Student: The target is the ferrous iron transporter FeoA-like domain-containing protein from Helicobacter fennelliae.

Target sequence: MQTPNTKNTALITLDKCKKNHRYTIASIAIPNESLRERFISMGITKGADFTLLYTSLKNLTYSIQINCSQIALRKNEAKLINVVEKLCPNTIKSSHK

Starting nanobody, numbered sequentially like the target: QVQLQESGGGLVQAGGSLRLSCAASGHTSDIIATGWFRQAPGKEREFVGAIISVDGRTSYADSVKDRFTISRDNAKNTVYLEMNNLKPEDTAVYYCAAIKFATGTVRERGPYSYWGQGTQVTVSS

Co-folded model of the target and the binder:
């Protein structure tokens, strides 16, 4: 029997992520087919895990580690990606996933 | 668009149980979270509980914690609210709702963009 450890689950977009925290992509707001194809080619899909590595000056670019690759996103692309923080392994029972 | 349809409401005696269903149709792959809210006569609609689609974690209002359980059947695109040890204070119209855009927490009404029509639950003494 597993209960969540968080009282307030925050749903944020990727541009609001914290550096060196892990997240799972919950959904993506795709405005057109060309962006959809671009995100798929970069491994940006629902259920993918990533870490935010760093951002550029003024937060115009977001570099993430996803599927053994480092991918750079512009801020307007990052705003389309809805995420939930992946819980720390020492505080959750995630071994069954 | 997403359409939500609640079912399973009705009349039950205090101490009894009910299971509500929330069937989702349309563009359901974009749903981030599904929540249950309830509204008693003369009161504001209040949060009951929610489930996050991608990992299944749940959150509950303190008033229903340990009595209510949310589960899902992804094959049927259906989320359930199992209500146990029901009390007259649980009498309300129960609504399911869905979040598609990350604008807050699952415990607040604002993030929920899609709502069902509601199902009446009446708990008699």
């Amino acid at each position: 029997m597993q209960t969540p450890n968080t009282k307030n689950t925050a749903l944020i977009t990727l541009d609001k992520c914290k550096k060196n925290h892990r997240y799972t992509i919950a959904s993506i707001a795709i405005p057109n087919e060309s962006l959809r194809e671009r995100f798929i080619s970069m491994g940006i899909t629902k259920g993918a895990d990533f870490t935010l590595l760093y951002t550029s000056l003024k937060n115009l670019t977001y570099s993430i580690q996803i599927n053994c690759s480092q991918i750079a996103l512009r801020k307007n692309e990052a705003k389309l990606i809805n995420v939930v923080e992946k819980l720390c392994p020492n505080t959750i029972k995630s071994s069954h996933k | 668009q997403v359409q939500l349809q609640e079912s399973g409401g009705g009349l039950v005696q205090a101490g009894g149980s009910l299971r509500l269903s929330c069937a989702a149709s349309g563009h359901t792959s974009d749903i981030i979270a599904t929540g249950w809210f309830r509204q008693a006569p003369g009161k504001e609609r209040e949060f009951v509980g929610a489930i996050i689609s991608v990992d299944g974690r749940t959150s509950y209002a303190d008033s229903v914690k340990d009595r209510f359980t949310i589960s899902r059947d992804n094959a049927k695109n259906t989320v359930y609210l199992e209500m146990n040890n029901l009390k007259p204070e649980d009498t309300a119209v129960y609504y399911c709702a869905a979040i598609k855009f990350a604008t807050g927490t699952v415990r607040e009404r604002g993030p929920y963009s899609y709502w069902g029509q509601g199902t009446q639950v009446t708990v008699s003494s």

Tutor: Every structure and outcome here is computed, and none rests on a measured affinity.

Student: What do the mutations S59A and R107E do to the nanobody?

Tutor: They are expected to help. In CDR2, Ser59 only grazes the target's Lys7, whereas Ala59 rests against Thr6 and Lys7. In CDR3, Glu107 gives up the arginine's hydrogen bond to target Asn8 and lies loosely near Lys7 and Asn8. A negative charge may suit that lysine better, though no salt bridge appears. This variant becomes the reference.

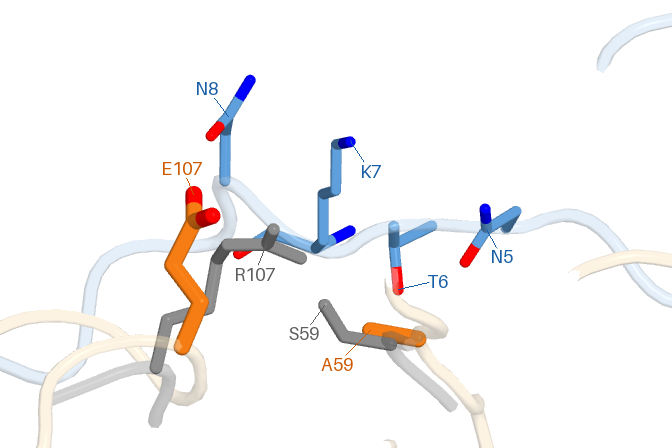
S59A and R107E beside target Thr6, Lys7 and Asn8, with old side chains gray, new ones orange and target residues blue. Dashes in these pictures mark polar contacts in a single prediction; the discussion ignores those that don't recur across predictions.

Student: What about adding S53E and K100V?

Tutor: The variant ranks better and becomes the reference. Ser53 in CDR2 has no steady partner, but Glu53 forms a salt bridge with target Lys46. Position 100 in CDR3 just brushes target Ser27 and Asn82 either way. Elsewhere, the binder's Arg57, Thr105 and Val106 gain contacts along target Asn8 to Ala10. The charge pair is a plausible cause, but neither mutation is tested alone.

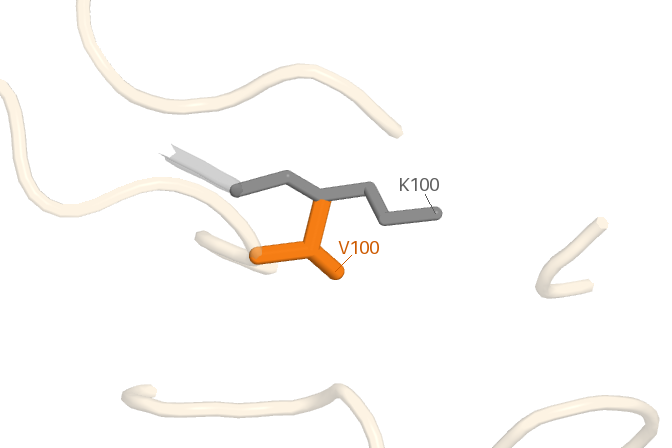
K100V, with no target residue near enough to draw.

Student: And S29F, I32A and A102G?

Tutor: The modelled interaction gets much stronger. In CDR1, Phe29 keeps the serine's backbone hydrogen bond to target Lys46 and adds packing against it. Ala32 retains target Ala26 but releases Leu11 and Asn82. Gly102 in CDR3 sheds the alanine's packing on target Leu11, Ile12 and Asn82, keeping its backbone bond to Asn82. The binder's Ile31, Glu53 and Val54 also gain contacts with Lys46, so the smaller side chains may let the loops settle around that lysine. All three mutations enter the reference.

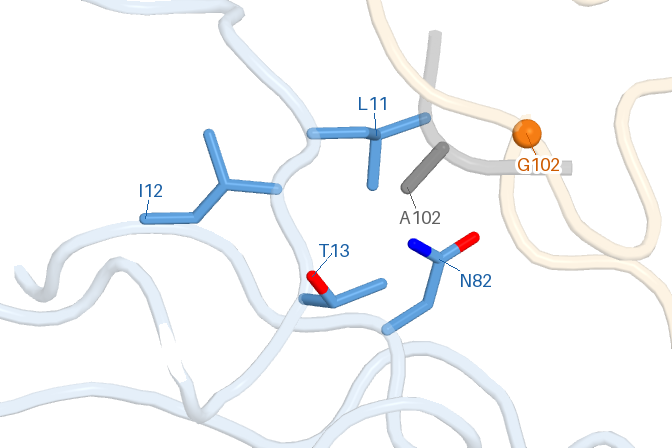
A102G beside target Leu11, Ile12, Thr13 and Asn82.

Student: How do D30T and V106Y fare?

Tutor: They rank far worse, with no reliable placement on the target. In the reference, Asp30 hardly reaches target Ser27, while Val106 lies against Thr9. A tyrosine ring might be too bulky there, though D30T could contribute. The reference stays.

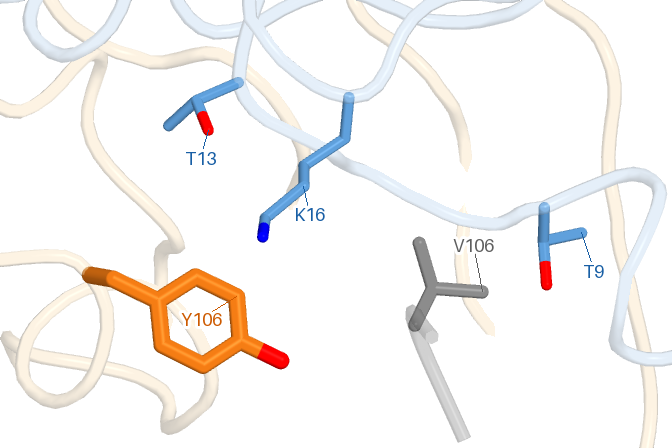
V106Y near target Thr9, Thr13 and Lys16, with the variant overlaid on the reference pose.

Student: Suppose we return to three starting residues with A32I, E53S and A59S?

Tutor: That is predicted to weaken binding greatly, and the docking becomes uncertain. Ala32 sits against target Ala26, Glu53 pairs with Lys46, and Ala59 now only skims Thr9. Serine cannot supply the salt bridge, and isoleucine may no longer fit. All three old residues work in the starting design, so their effect seems to depend on their neighbors.

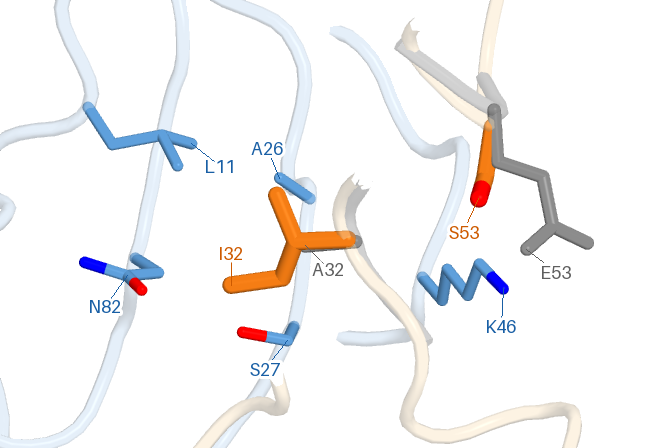
A32I and E53S near target Leu11, Ala26 and Lys46, with the variant overlaid on the reference pose.

Student: What happens with V54G and I99L?

Tutor: They are expected to hurt badly. Val54 in CDR2 nestles against target Thr24, Lys46 and Gly47, a patch that glycine only grazes. Leu99 meets target Leu11 just as isoleucine does. Despite gains at target Leu11 and Ile12, the binder loses Phe29's packing on Lys46, Val100's backbone bond to Ser27 and Phe101's contact with Ile81. Removing the valine plausibly loosens the surrounding loops.

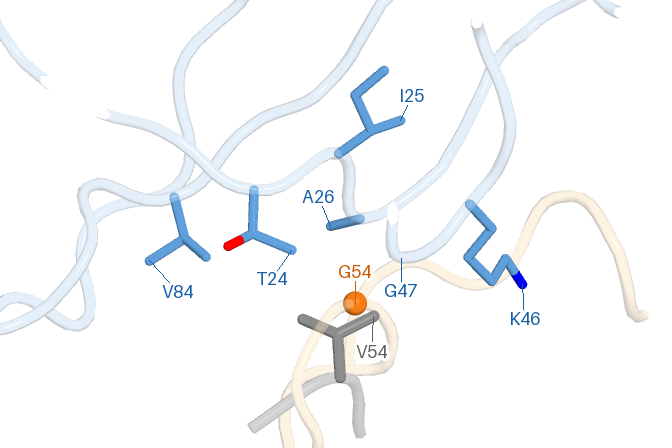
V54G beside target Thr24, Ala26, Lys46 and Gly47.

Student: How about D55I, V100T and F101G?

Tutor: The variant ranks worse. Ile55 reaches target Thr24 and Val84, where aspartate has no lasting contact, and Thr100 preserves the backbone bond to Ser27. But Phe101 in CDR3 spans target Thr13, Ala29, Leu80, Ile81 and Asn82, while glycine merely brushes Ser27 and Asn82. The pose shifts, and Glu53 stops packing against target Lys46. The new contacts apparently don't repay the loss of the ring.

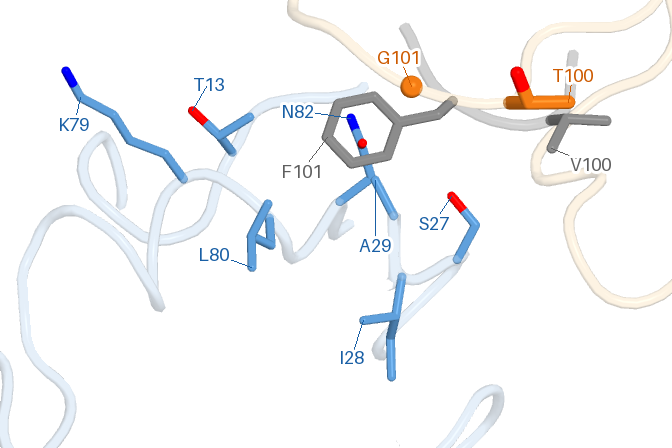
F101G and V100T near target Thr13, Ser27, Ala29, Leu80 and Asn82.

Student: And I31D with V106Y?

Tutor: The modelled interaction gets much weaker, and the nanobody docks differently. Ile31's backbone bond to target Lys46 gives way to salt bridges from Asp31 to Arg38 and Arg74. Position 106 leaves target Thr9 and only grazes Gln70. New salt bridges need not mean progress when the original interface is abandoned.

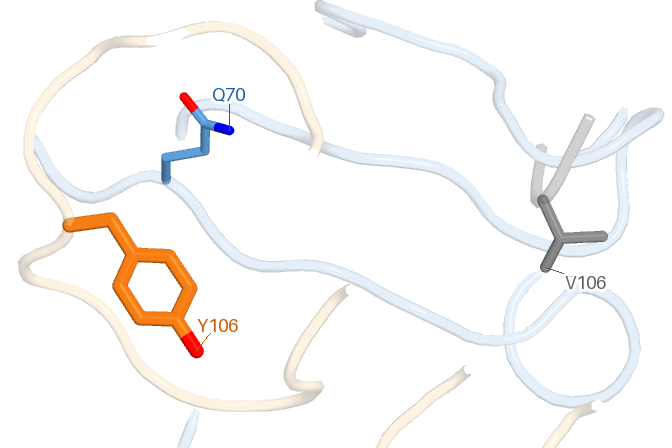
V106Y near target Gln70, with the reference binder overlaid on the new pose.

Student: What do F29I, V54Q and G102T give?

Tutor: A far worse ranking, without a trustworthy pose. They replace the ring lying on target Lys46, put a longer polar side chain by Thr24 and Gly47, and add a branched one where glycine's backbone bonds to Asn82. Any of these could upset the fit.

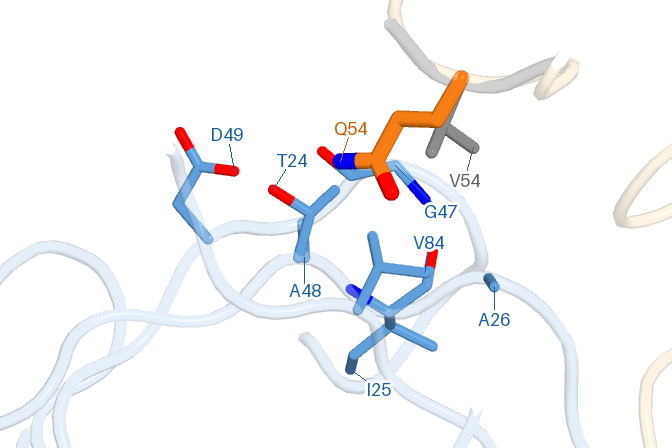
V54Q near target Thr24, Ala26 and Gly47, with the variant overlaid on the reference pose.

Student: What about D30S, E53W and A59S?

Tutor: They are predicted to weaken binding sharply, leaving the placement unresolved. Asp30 and Ala59 have only glancing contacts with target Ser27 and Thr9, so suspicion falls on position 53. Tryptophan offers plenty of surface but no charge to pair with target Lys46.

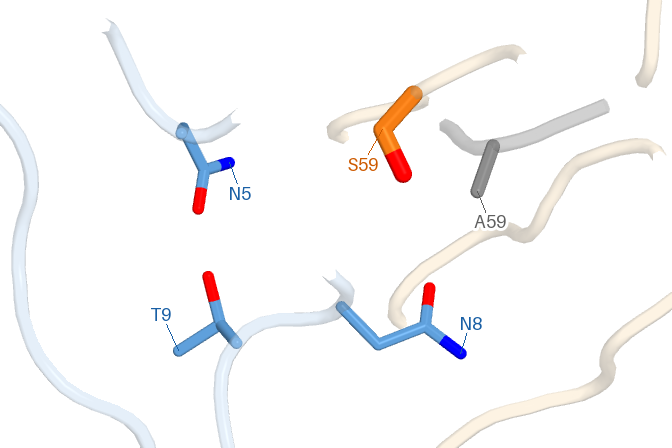
A59S near target Asn5, Asn8 and Thr9.

Student: And D30S alongside I52L and G104R?

Tutor: This ranks far worse, and no dependable complex emerges. Ile52 in CDR2 fits against target Thr9 and Val84, and leucine branches differently. Gly104 in CDR3 bonds backbone to backbone with target Leu11, a close approach that arginine might obstruct. The loss of Asp30 cannot be cleared either.

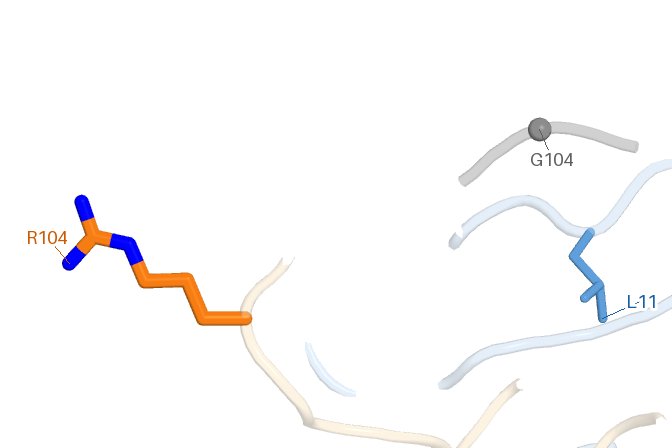
G104R near target Leu11, with the variant overlaid on the reference pose.

Student: How do E53L and V106Q compare with the reference?

Tutor: They are expected to hurt a great deal, and the pose is uncertain. Leucine might still lie along target Lys46 but cannot form the salt bridge. Glutamine replaces the compact valine on target Thr9 with something longer and polar.

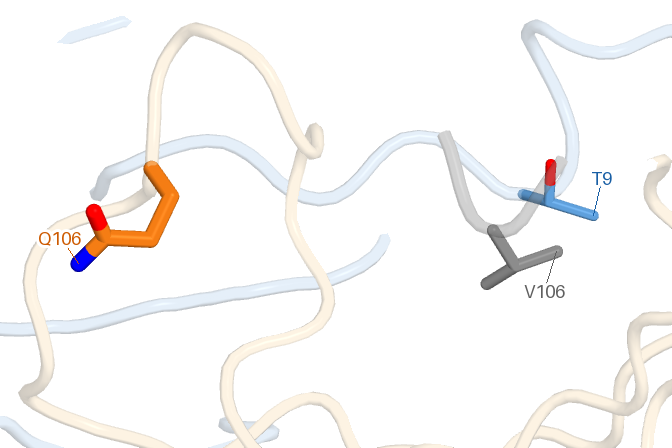
V106Q near target Thr9, with the variant overlaid on the reference pose.

Student: What about V54T and T103E?

Tutor: The modelled interaction gets far weaker, with no settled docking. Threonine resembles valine in shape but brings a hydroxyl to the patch at target Thr24, Lys46 and Gly47. Thr103 only skims target Leu11 and Thr13, and glutamate would put a charge near that leucine. Added polarity at either position could be the cost.

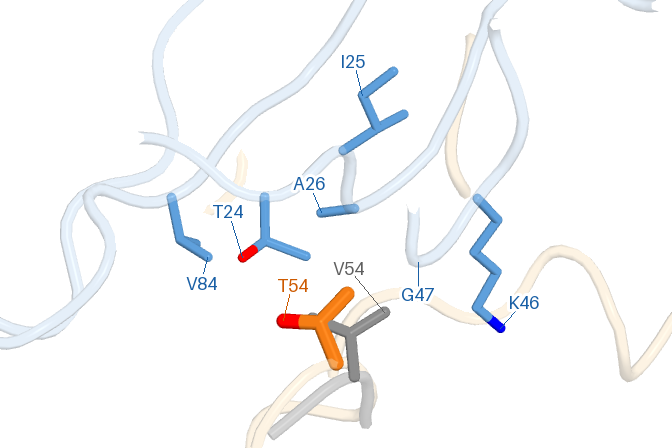
V54T near target Thr24, Lys46 and Gly47, with the variant overlaid on the reference pose.

Student: And F29D, G102Q and T105H?

Tutor: They rank far worse and give no credible pose. Aspartate might seem a natural partner for target Lys46, but it removes Phe29's packing surface. The other mutations add bulk where Gly102 bonds to target Asn82 and Thr105 rests on Ala10, so crowding is also possible.

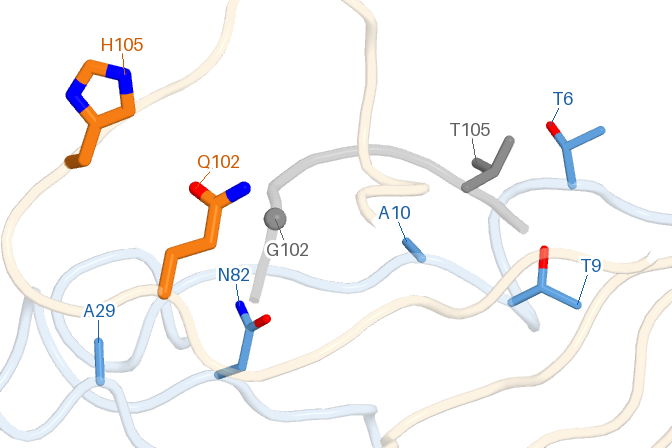
G102Q and T105H near target Thr9, Ala10 and Asn82, with the variant overlaid on the reference pose.

Student: What happens with D55I, F101W and T105N?

Tutor: Binding is predicted to weaken. Ile55 again reaches target Thr24 and Val84. Trp101 keeps target Thr13, Ala29 and Asn82, but trades packing on Leu80 and Ile81 for a hydrogen bond to Leu80's backbone. Asn105 moves from target Ala10 to bond with Thr9, while the binder's Glu107 loses its own bond to Thr9. Glu53 stops packing on target Lys46, as in the other D55I variant, so that mutation may disturb CDR2.

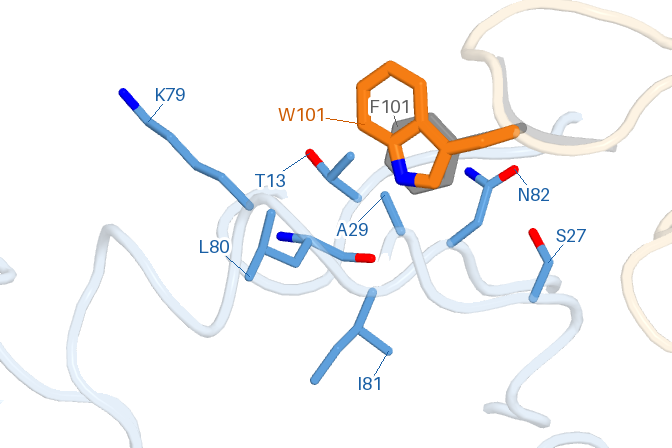
F101W near target Thr13, Ala29, Leu80, Ile81 and Asn82.

Student: How about R57L, T58S and V100A?

Tutor: That is expected to hurt severely, and the binder finds no convincing position. Arg57 in CDR2 hydrogen bonds to the backbones of target Asn8 and Glu85 and leans on Leu87. Leucine's side chain cannot make such bonds, which is the likeliest explanation, since Thr58 has no steady partner and Val100 bonds to target Ser27 through its backbone.

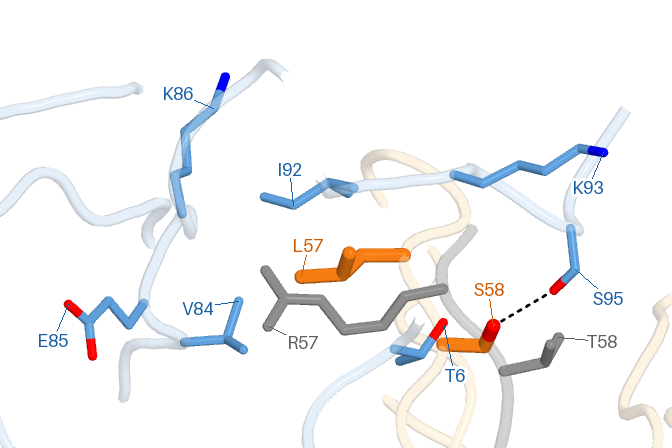
R57L and T58S near target Val84, Glu85 and Lys86.

Student: And E53S with F101K?

Tutor: The variant ranks far worse, and its docking is unreliable. It removes both the salt bridge to target Lys46 and the ring covering the largely nonpolar patch around Ala29, Leu80 and Ile81, where a charged lysine probably fits poorly.

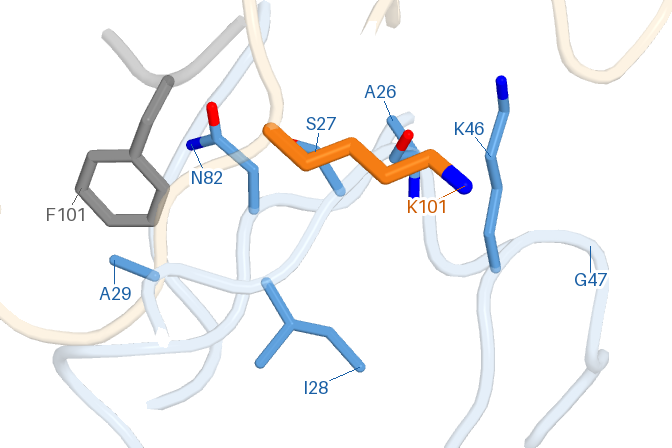
F101K near target Ser27, Ala29 and Asn82, with the variant overlaid on the reference pose.

Student: What do I31Q and V54Q do?

Tutor: They are predicted to weaken binding greatly, again without a well-defined pose. Ile31 bonds to target Lys46 through its backbone, which glutamine could also do, so the contacts don't explain any effect there. Gln54 may be too long or polar for the valine's place by target Thr24 and Gly47.

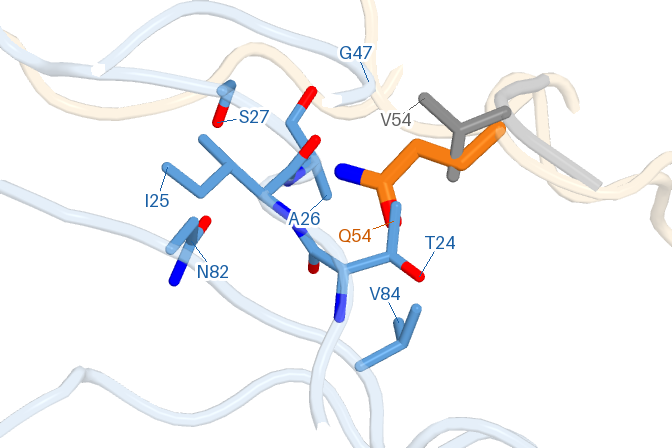
V54Q near target Thr24, Ala26, Gly47 and Val84, with the variant overlaid on the reference pose.

Student: Which design comes out best overall?

Tutor: The reference carrying S29F, I32A, S53E, S59A, K100V, A102G and R107E. It ranks far better than the start, with a confidently predicted interface.

Its sequence is: QVQLQESGGGLVQAGGSLRLSCAASGHTFDIAATGWFRQAPGKEREFVGAIIEVDGRTAYADSVKDRFTISRDNAKNTVYLEMNNLKPEDTAVYYCAAIVFGTGTVEERGPYSYWGQGTQVTVSS

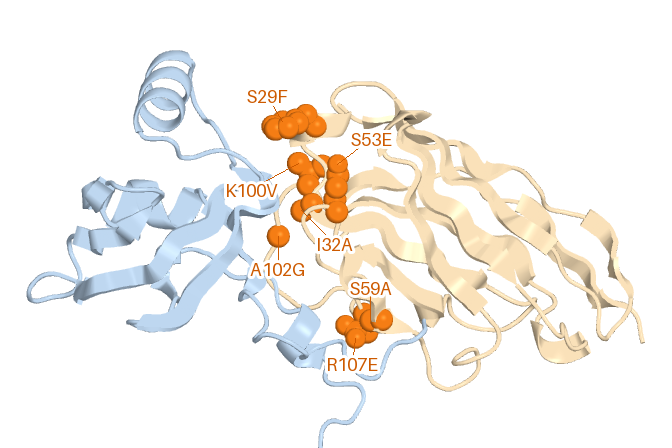
The final complex, with the target pale blue, the binder pale orange and side chains that differ from the start as orange spheres.

Student: So what does this target want from a binder?

Tutor: The predictions favor surrounding target Lys46 with an aromatic ring at binder position 29, a negative charge at 53, a compact nonpolar side chain at 54, and backbone bonds from 29 and 31. They also favor Phe101 over the target's Ala29, Leu80 and Ile81, and Arg57 reaching the backbones of Asn8 and Glu85. Small residues suit the close approaches: Ala32 by target Ala26, and Gly102 and Gly104 bonding to Asn82 and Leu11. Along target Thr9 to Leu11, the binder's Ile52, Ile99, Thr105 and Val106 provide packing, and Glu107 a hydrogen bond.

Mutations always come in groups here, so each preference is an inference. With that caution, the predictions favor avoiding added bulk at 32, 102, 104 and 106, glycine or polar residues at 54, and the loss of Glu53, Arg57 or Phe101.